# Reading a minibinder's interface with a receiver domain

The surface in question belonged to a response regulator receiver domain from Pseudomonadota. It centred on a helix bearing hydrophobic side chains among acidic ones, bordered by loops. A 94-residue minibinder covered it with its first and third helices.

The target: MKISVLVVEDDAFIRMDAVEIVQSAGYEVFEAANADEAIVRLEQYPAIAIVLTDVEMPGSMNGIQLAFAIRDRWPPIHVIVVSGRMRPGADELPEYVPFIAKPYQPAQIEAALRAAA

The starting binder: NADERSKRVWKELKKKLRVYLAAKVNYMQYMKERGGDTKTPEAKAKRKEMIKLDKEIIKAIKEALKEISNPKLRAIAERFLKIIQDYLKELKSQ

Co-folded model of the target and the binder:
Amino acid sequence: MKISVLVVEDDAFIRMDAVEIVQSAGYEVFEAANADEAIVRLEQYPAIAIVLTDVEMPGSMNGIQLAFAIRDRWPPIHVIVVSGRMRPGADELPEYVPFIAKPYQPAQIEAALRAAA
Amino acid sequence: NADERSKRVWKELKKKLRVYLAAKVNYMQYMKERGGDTKTPEAKAKRKEMIKLDKEIIKAIKEALKEISNPKLRAIAERFLKIIQDYLKELKSQ
């Protein structure tokens, strides 16, 4: 049974690229364009074990806020954060949430997924 | 065989998509740092450059689609094509 990963990213190209990386690495993949859609997916699919989310997203929550919401509501889920900005400070993310800078190479995503699995 | 050719063509297209992604991310970050101001000569030049890159990658995807017969890989390539065509339309409308 494949480990299920939710990719949360508002840009359609960047989201599709991440989906392809995750799926090619052997994971089951789900998509969301914003935090609200991500919450719907998490409620629909209890098997989701990893969330890969962009930080800067429009909508009700950004990716940092989403990471905290996931920690509070689904504590077993590992969150990985992606951003085009400098690394967030230690107090800006929940503990043990890794950060990957954009633009990333597939190997960076693959390594983060292996570490979270 | 046709399936192996599809995978090989897709692998080469993915390399081009990776290069395009880097350019797109840099452009989006540039525009964000400037608050979206498109009126300066530098911003206009970067927009024209991004339009050129959009056109080039669209052409590359279309050429790859001539060689890709695998239905799953075709659907993926066509989805990327549509996304980038929409980007080009948006940039040209500014």

All structures and binding effects here were computed, not measured, and may be mistaken. Each round altered the best design so far and was judged against it.

## Along the target helix and its acidic edge

We began with I76V, in binder helix 3, where isoleucine rested on the target's M16. In the predictions, the change seemed to do nothing. Valine kept that contact and also met the target's E20, so the extra carbon appeared dispensable. We stayed with the starting design.

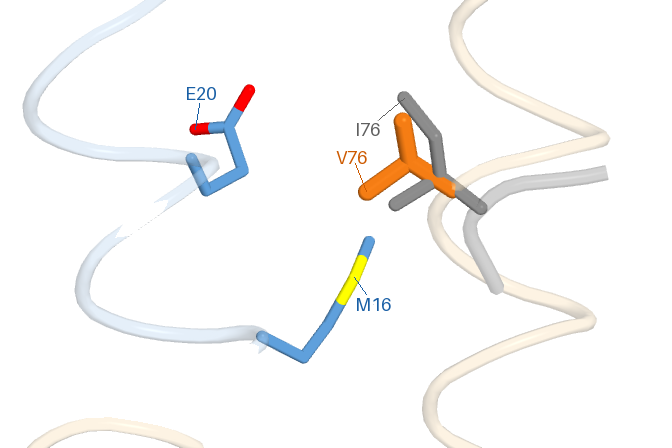
I76V beside the target's M16 and E20, with the old side chain gray, the new one orange and target residues blue. In every panel, a dashed line is a polar contact in that particular model; the text follows the consensus of the predictions, so the two can differ.

Next came K24H, in helix 1, where lysine only grazed the target's D11. In this variant, predicted binding was stronger than in the best design so far. Histidine hydrogen-bonded to D11 and lay against the target's D11, F13 and I14. A compact ring with polar nitrogens probably suited this meeting of acid and hydrophobic surface better than a flexible lysine. K24H was carried forward.

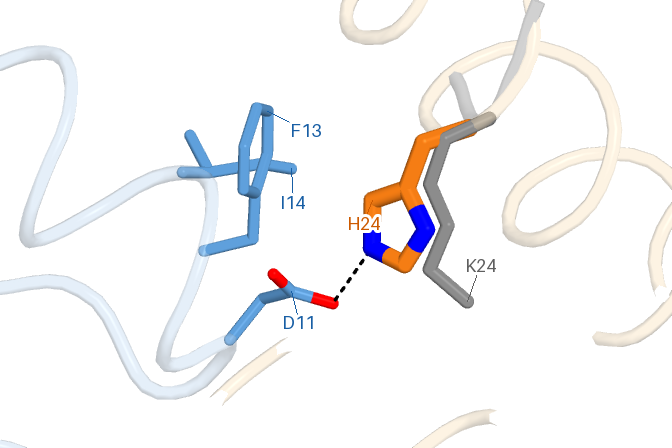
K24H with the target's D11, F13 and I14.

Round three paired E33S with R79E. The binder's E33 had no lasting target contact, while R79 lay on the target's M16 and formed a salt bridge with its E31, despite the nearby positive R15. Together, the substitutions sharply reduced predicted binding. S33 made no steady contact either, and E79 kept only M16. The binder's W10 and K14 also lost the target's E20. Putting an acid near E31 was a plausible cause, though neither substitution was tested alone. Both were dropped.

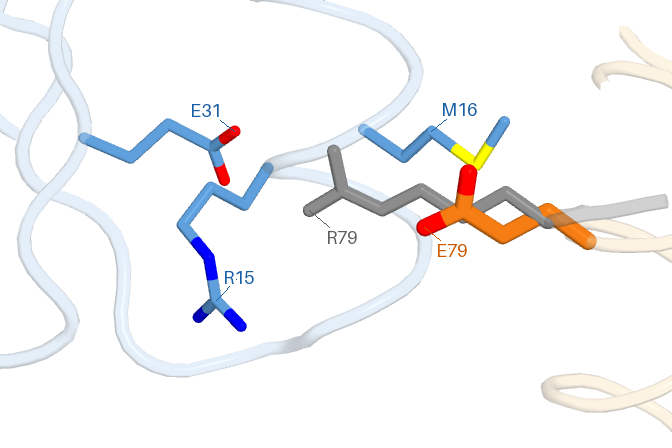
R79E with the target's R15, M16 and E31.

F80M replaced a helix 3 ring that covered the target's F13, M16 and D17. The change seemed to hurt predicted binding. Methionine held F13 and M16 but missed D17, and the neighbouring binder R79 lost its salt bridge. A broad, rigid ring probably fitted here better than a flexible chain, and phenylalanine stayed.

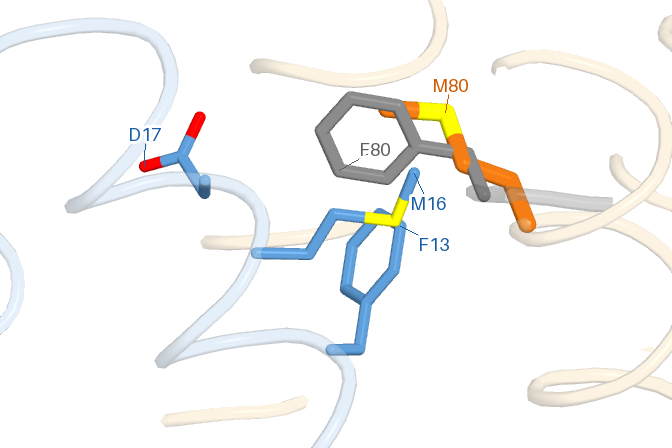
F80M with the target's F13, M16 and D17.

## The loops and the helix face

Q29N and K32N came together in helix 1. Glutamine had brushed the target's E56, G84 and R85, and lysine had formed a salt bridge with E56. This variant was predicted to bind about as strongly as the best design so far. N29 settled against the target's G84 and hydrogen-bonded to its backbone, while N32 had no stable partner. Either the salt bridge mattered little or the gain offset its loss. Neither was kept.

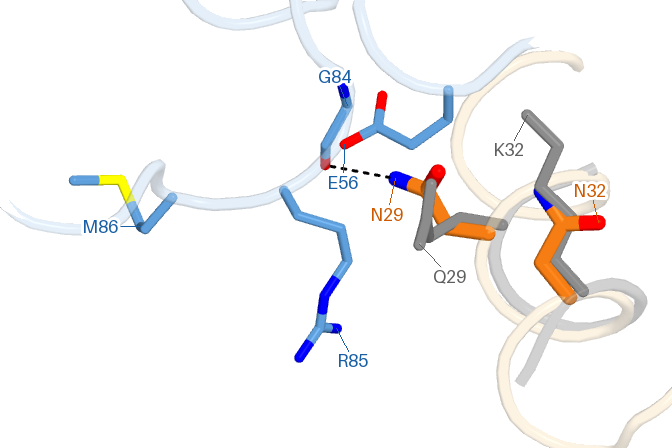
Q29N and K32N with the target's E56, G84, R85 and M86.

Back in helix 3, I76M accompanied F80N. Both original residues touched the target's M16, and F80 also reached its F13 and D17. In this binder, the pair greatly reduced computed binding. M76 touched the target's E20 instead, and N80 retained only M16. A small polar amide probably covered the hydrophobic patch poorly, consistent with F80M, although M76 could have contributed. The pair was discarded.

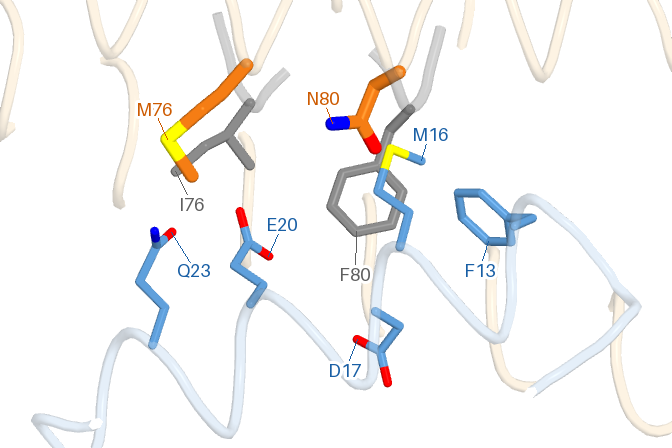
I76M and F80N with the target's F13, M16, D17, E20 and Q23.

Then came A22V with N26Y, in helix 1. Alanine touched the target's P103, and asparagine had no regular partner. The changes seemed to help predicted binding. Both new side chains lay against P103, and the binder's Q29 gained a hydrogen bond to the target's G84 backbone. Proline offers a nonpolar ring that valine and tyrosine could plausibly cover, though their separate shares were unknown. Both were carried forward.

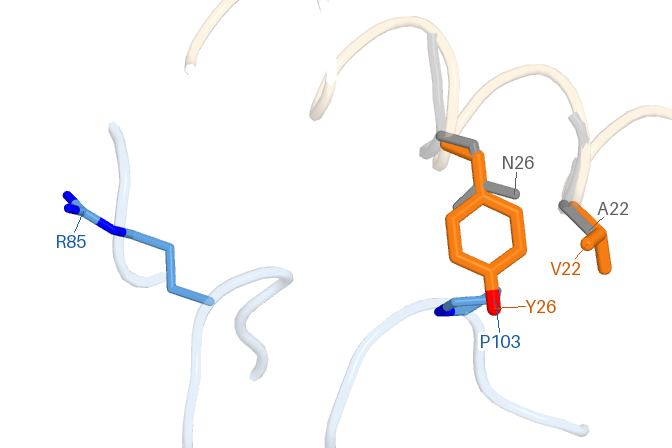
A22V and N26Y with the target's R85 and P103.

I83Y changed a helix 3 residue nestled against the target's A12, F13 and M16. The variant's modelled binding was far weaker than that of the best design so far. Tyrosine lost A12, while the binder's I76 slipped off M16 and its F80 off D17. The ring was probably too bulky, disturbing its neighbours. Isoleucine remained.

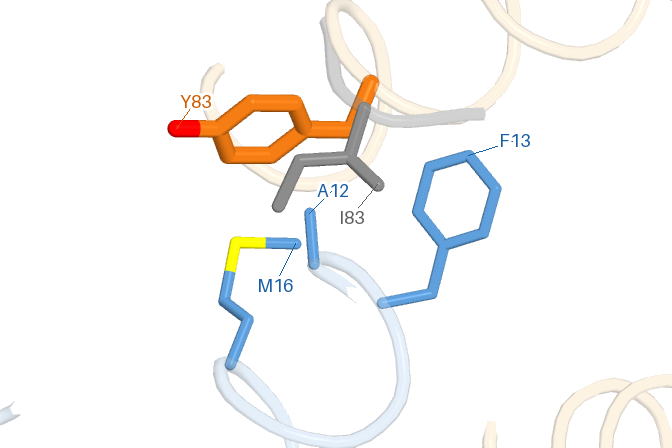
I83Y with the target's A12, F13 and M16.

The following round combined I83A, at that same site, with I84E, where isoleucine touched the target's F13. These substitutions cut predicted binding severely. A83 reached only M16, whereas E84 still touched F13. Alanine may have left a hollow, and glutamate may have sat badly beside an aromatic ring, but the round could not separate these effects. Neither was retained.

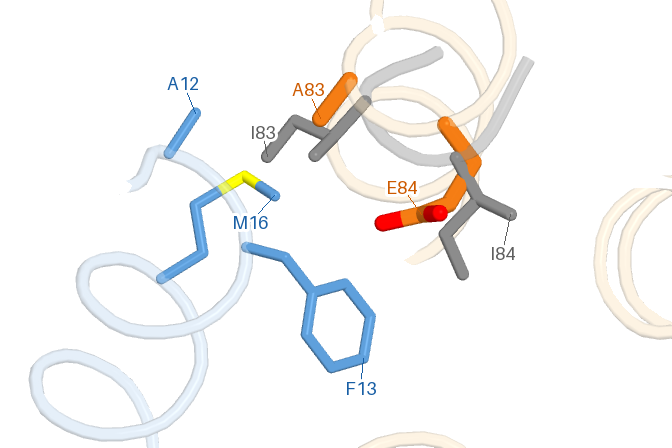
I83A and I84E with the target's A12, F13 and M16.

## Helix 1, from its flank to its middle

K11R altered a binder lysine with no steady hold on the target. The change seemed to do nothing to predicted binding. Arginine found no partner either, as one might expect from a charge-preserving swap away from the interface. Lysine stayed.

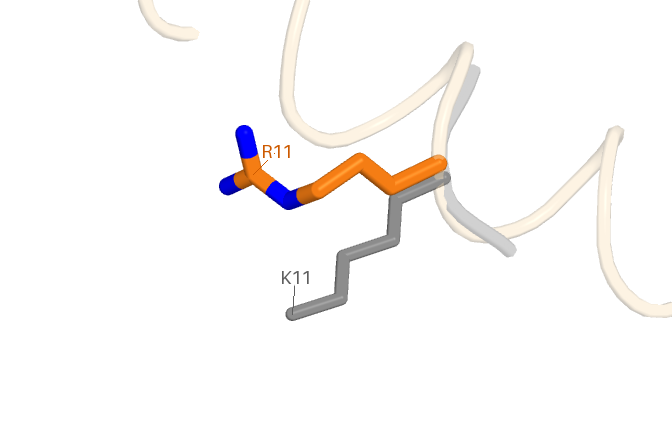
K11R, with no target residue close enough to be drawn.

L21Y replaced a leucine lying on the target's F13, I14 and D17. In this variant, computed binding was stronger than in the best design so far. Tyrosine kept those partners, reached the target's P103 and Y104, and hydrogen-bonded to the Y104 backbone. The binder's Q29 also gained a hydrogen bond to the target's K102 backbone. The longer side chain apparently bridged the target's helix and loop. L21Y was carried forward.

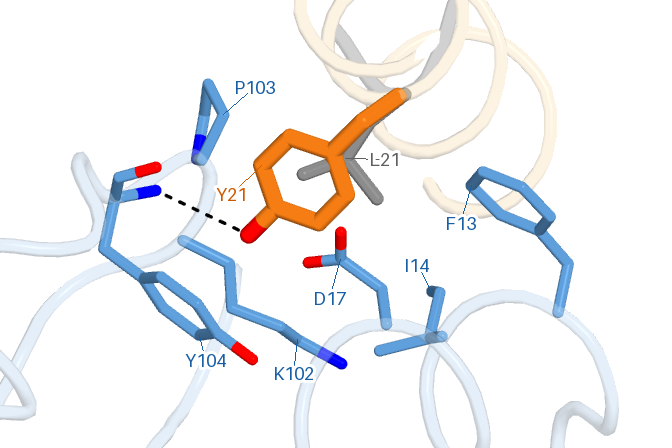
L21Y with the target's F13, I14, D17, K102, P103 and Y104.

Next door, V22L enlarged the valine on the target's P103. In this binder, it did not appreciably alter predicted binding. Leucine still touched P103, although the binder's R18 lost a hydrogen bond to the target's Y104 backbone. Extra bulk seemed to offer nothing, so valine was kept.

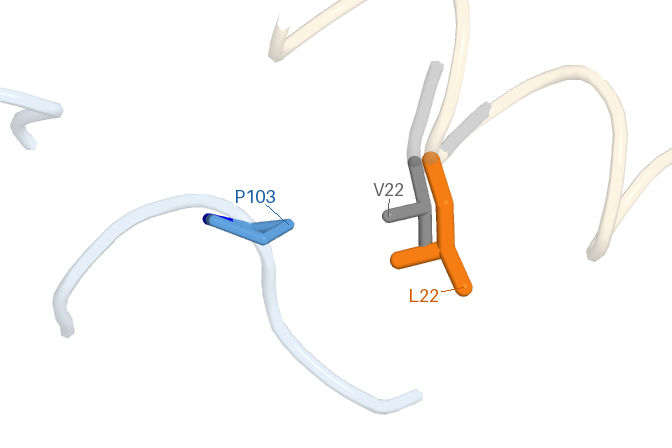
V22L with the target's P103.

## Around the target's F13

F80I and I83V were tried together. The binder's F80 by then spanned the target's F13, M16, D17 and E20, while I83 touched A12, F13 and M16. The changes seemed to hurt modelled binding. V83 kept its partners, but I80 lost D17 and E20. Both side chains remained hydrophobic, suggesting that size and shape mattered too, though the effect could not be assigned to either alone. Both were dropped.

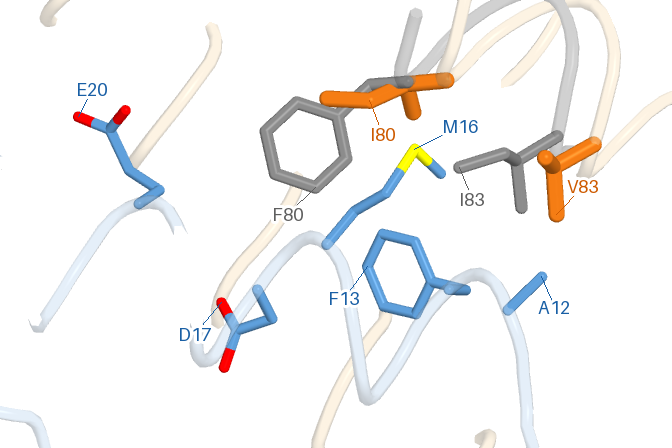
F80I and I83V with the target's A12, F13, M16, D17 and E20.

Y21F removed the hydroxyl from the binder tyrosine that spanned helix and loop and bonded to the target's Y104 backbone. The variant was expected to bind about as strongly as the best design so far. Phenylalanine lost the hydrogen bond but preserved all the packing. That suggested the ring had supplied most of the benefit of L21Y. Tyrosine stayed.

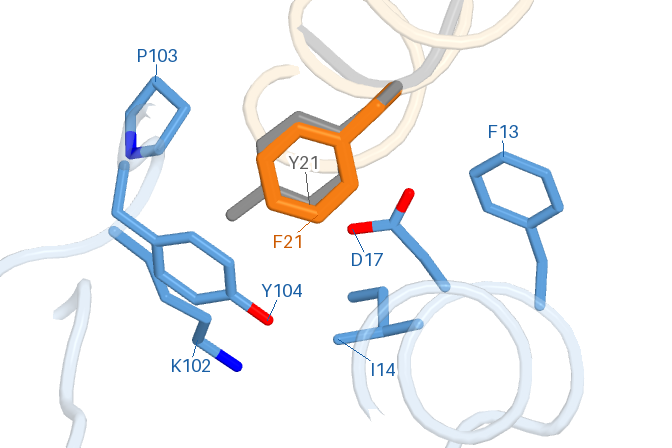
Y21F with the target's F13, I14, D17, K102, P103 and Y104.

I84M changed the helix 3 isoleucine beside the target's F13. In this binder, it left predicted binding essentially unaltered. Methionine also touched F13, and although some contacts elsewhere faded, the position seemed undemanding about shape. It was not adopted.

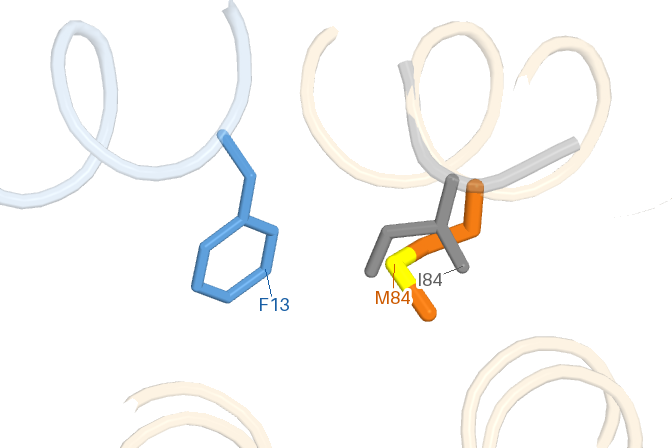
I84M with the target's F13.

I84N put a polar amide in place of that same isoleucine on F13. This change, too, seemed to do nothing in the predictions. Asparagine still touched F13, but the binder's Y87 lost its contact there and its hydrogen bonds to the target's D11 and A12 backbone. The contacts did not explain why those losses cost so little. Isoleucine was retained.

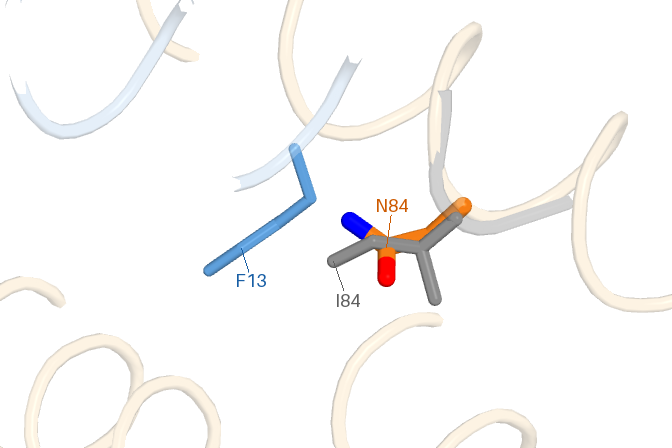
I84N with the target's F13.

## The whole interface

The best design overall carried L21Y, A22V, K24H and N26Y, all in helix 1. It was predicted to bind far better than the start, with a confidently modelled interface.

Its sequence: NADERSKRVWKELKKKLRVYYVAHVYYMQYMKERGGDTKTPEAKAKRKEMIKLDKEIIKAIKEALKEISNPKLRAIAERFLKIIQDYLKELKSQ

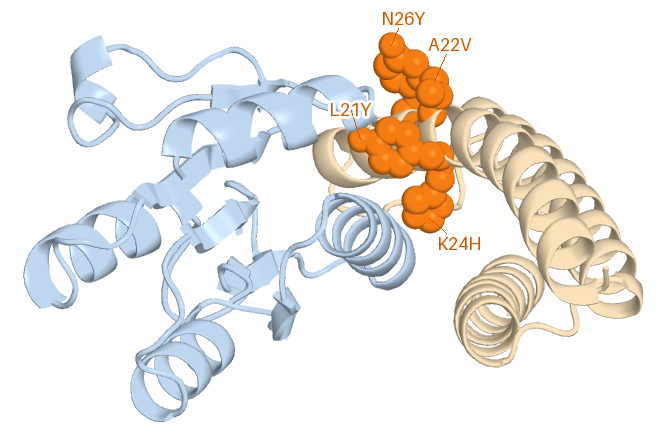
The final complex, with the target pale blue, the binder pale orange and side chains that differ from the start as orange spheres.

So what did this target want? The predictions favored close-fitting cover of its F13, I14 and M16, extended to the P103 loop. On binder helix 1, that meant tyrosine or phenylalanine at 21, histidine at 24 facing the target's D11, and valine or leucine at 22 together with tyrosine at 26 against P103.

On helix 3, they favored keeping phenylalanine at 80, a medium-sized branched side chain at 83 and, less certainly, arginine at 79 opposite the target's E31. Binder positions 11, 76 and 84 tolerated modest substitutions. The predictions argued against shrinking F80 or putting tyrosine at 83 and, on the evidence of paired substitutions only, against an acid at 79 or alanine at 83 alongside glutamate at 84.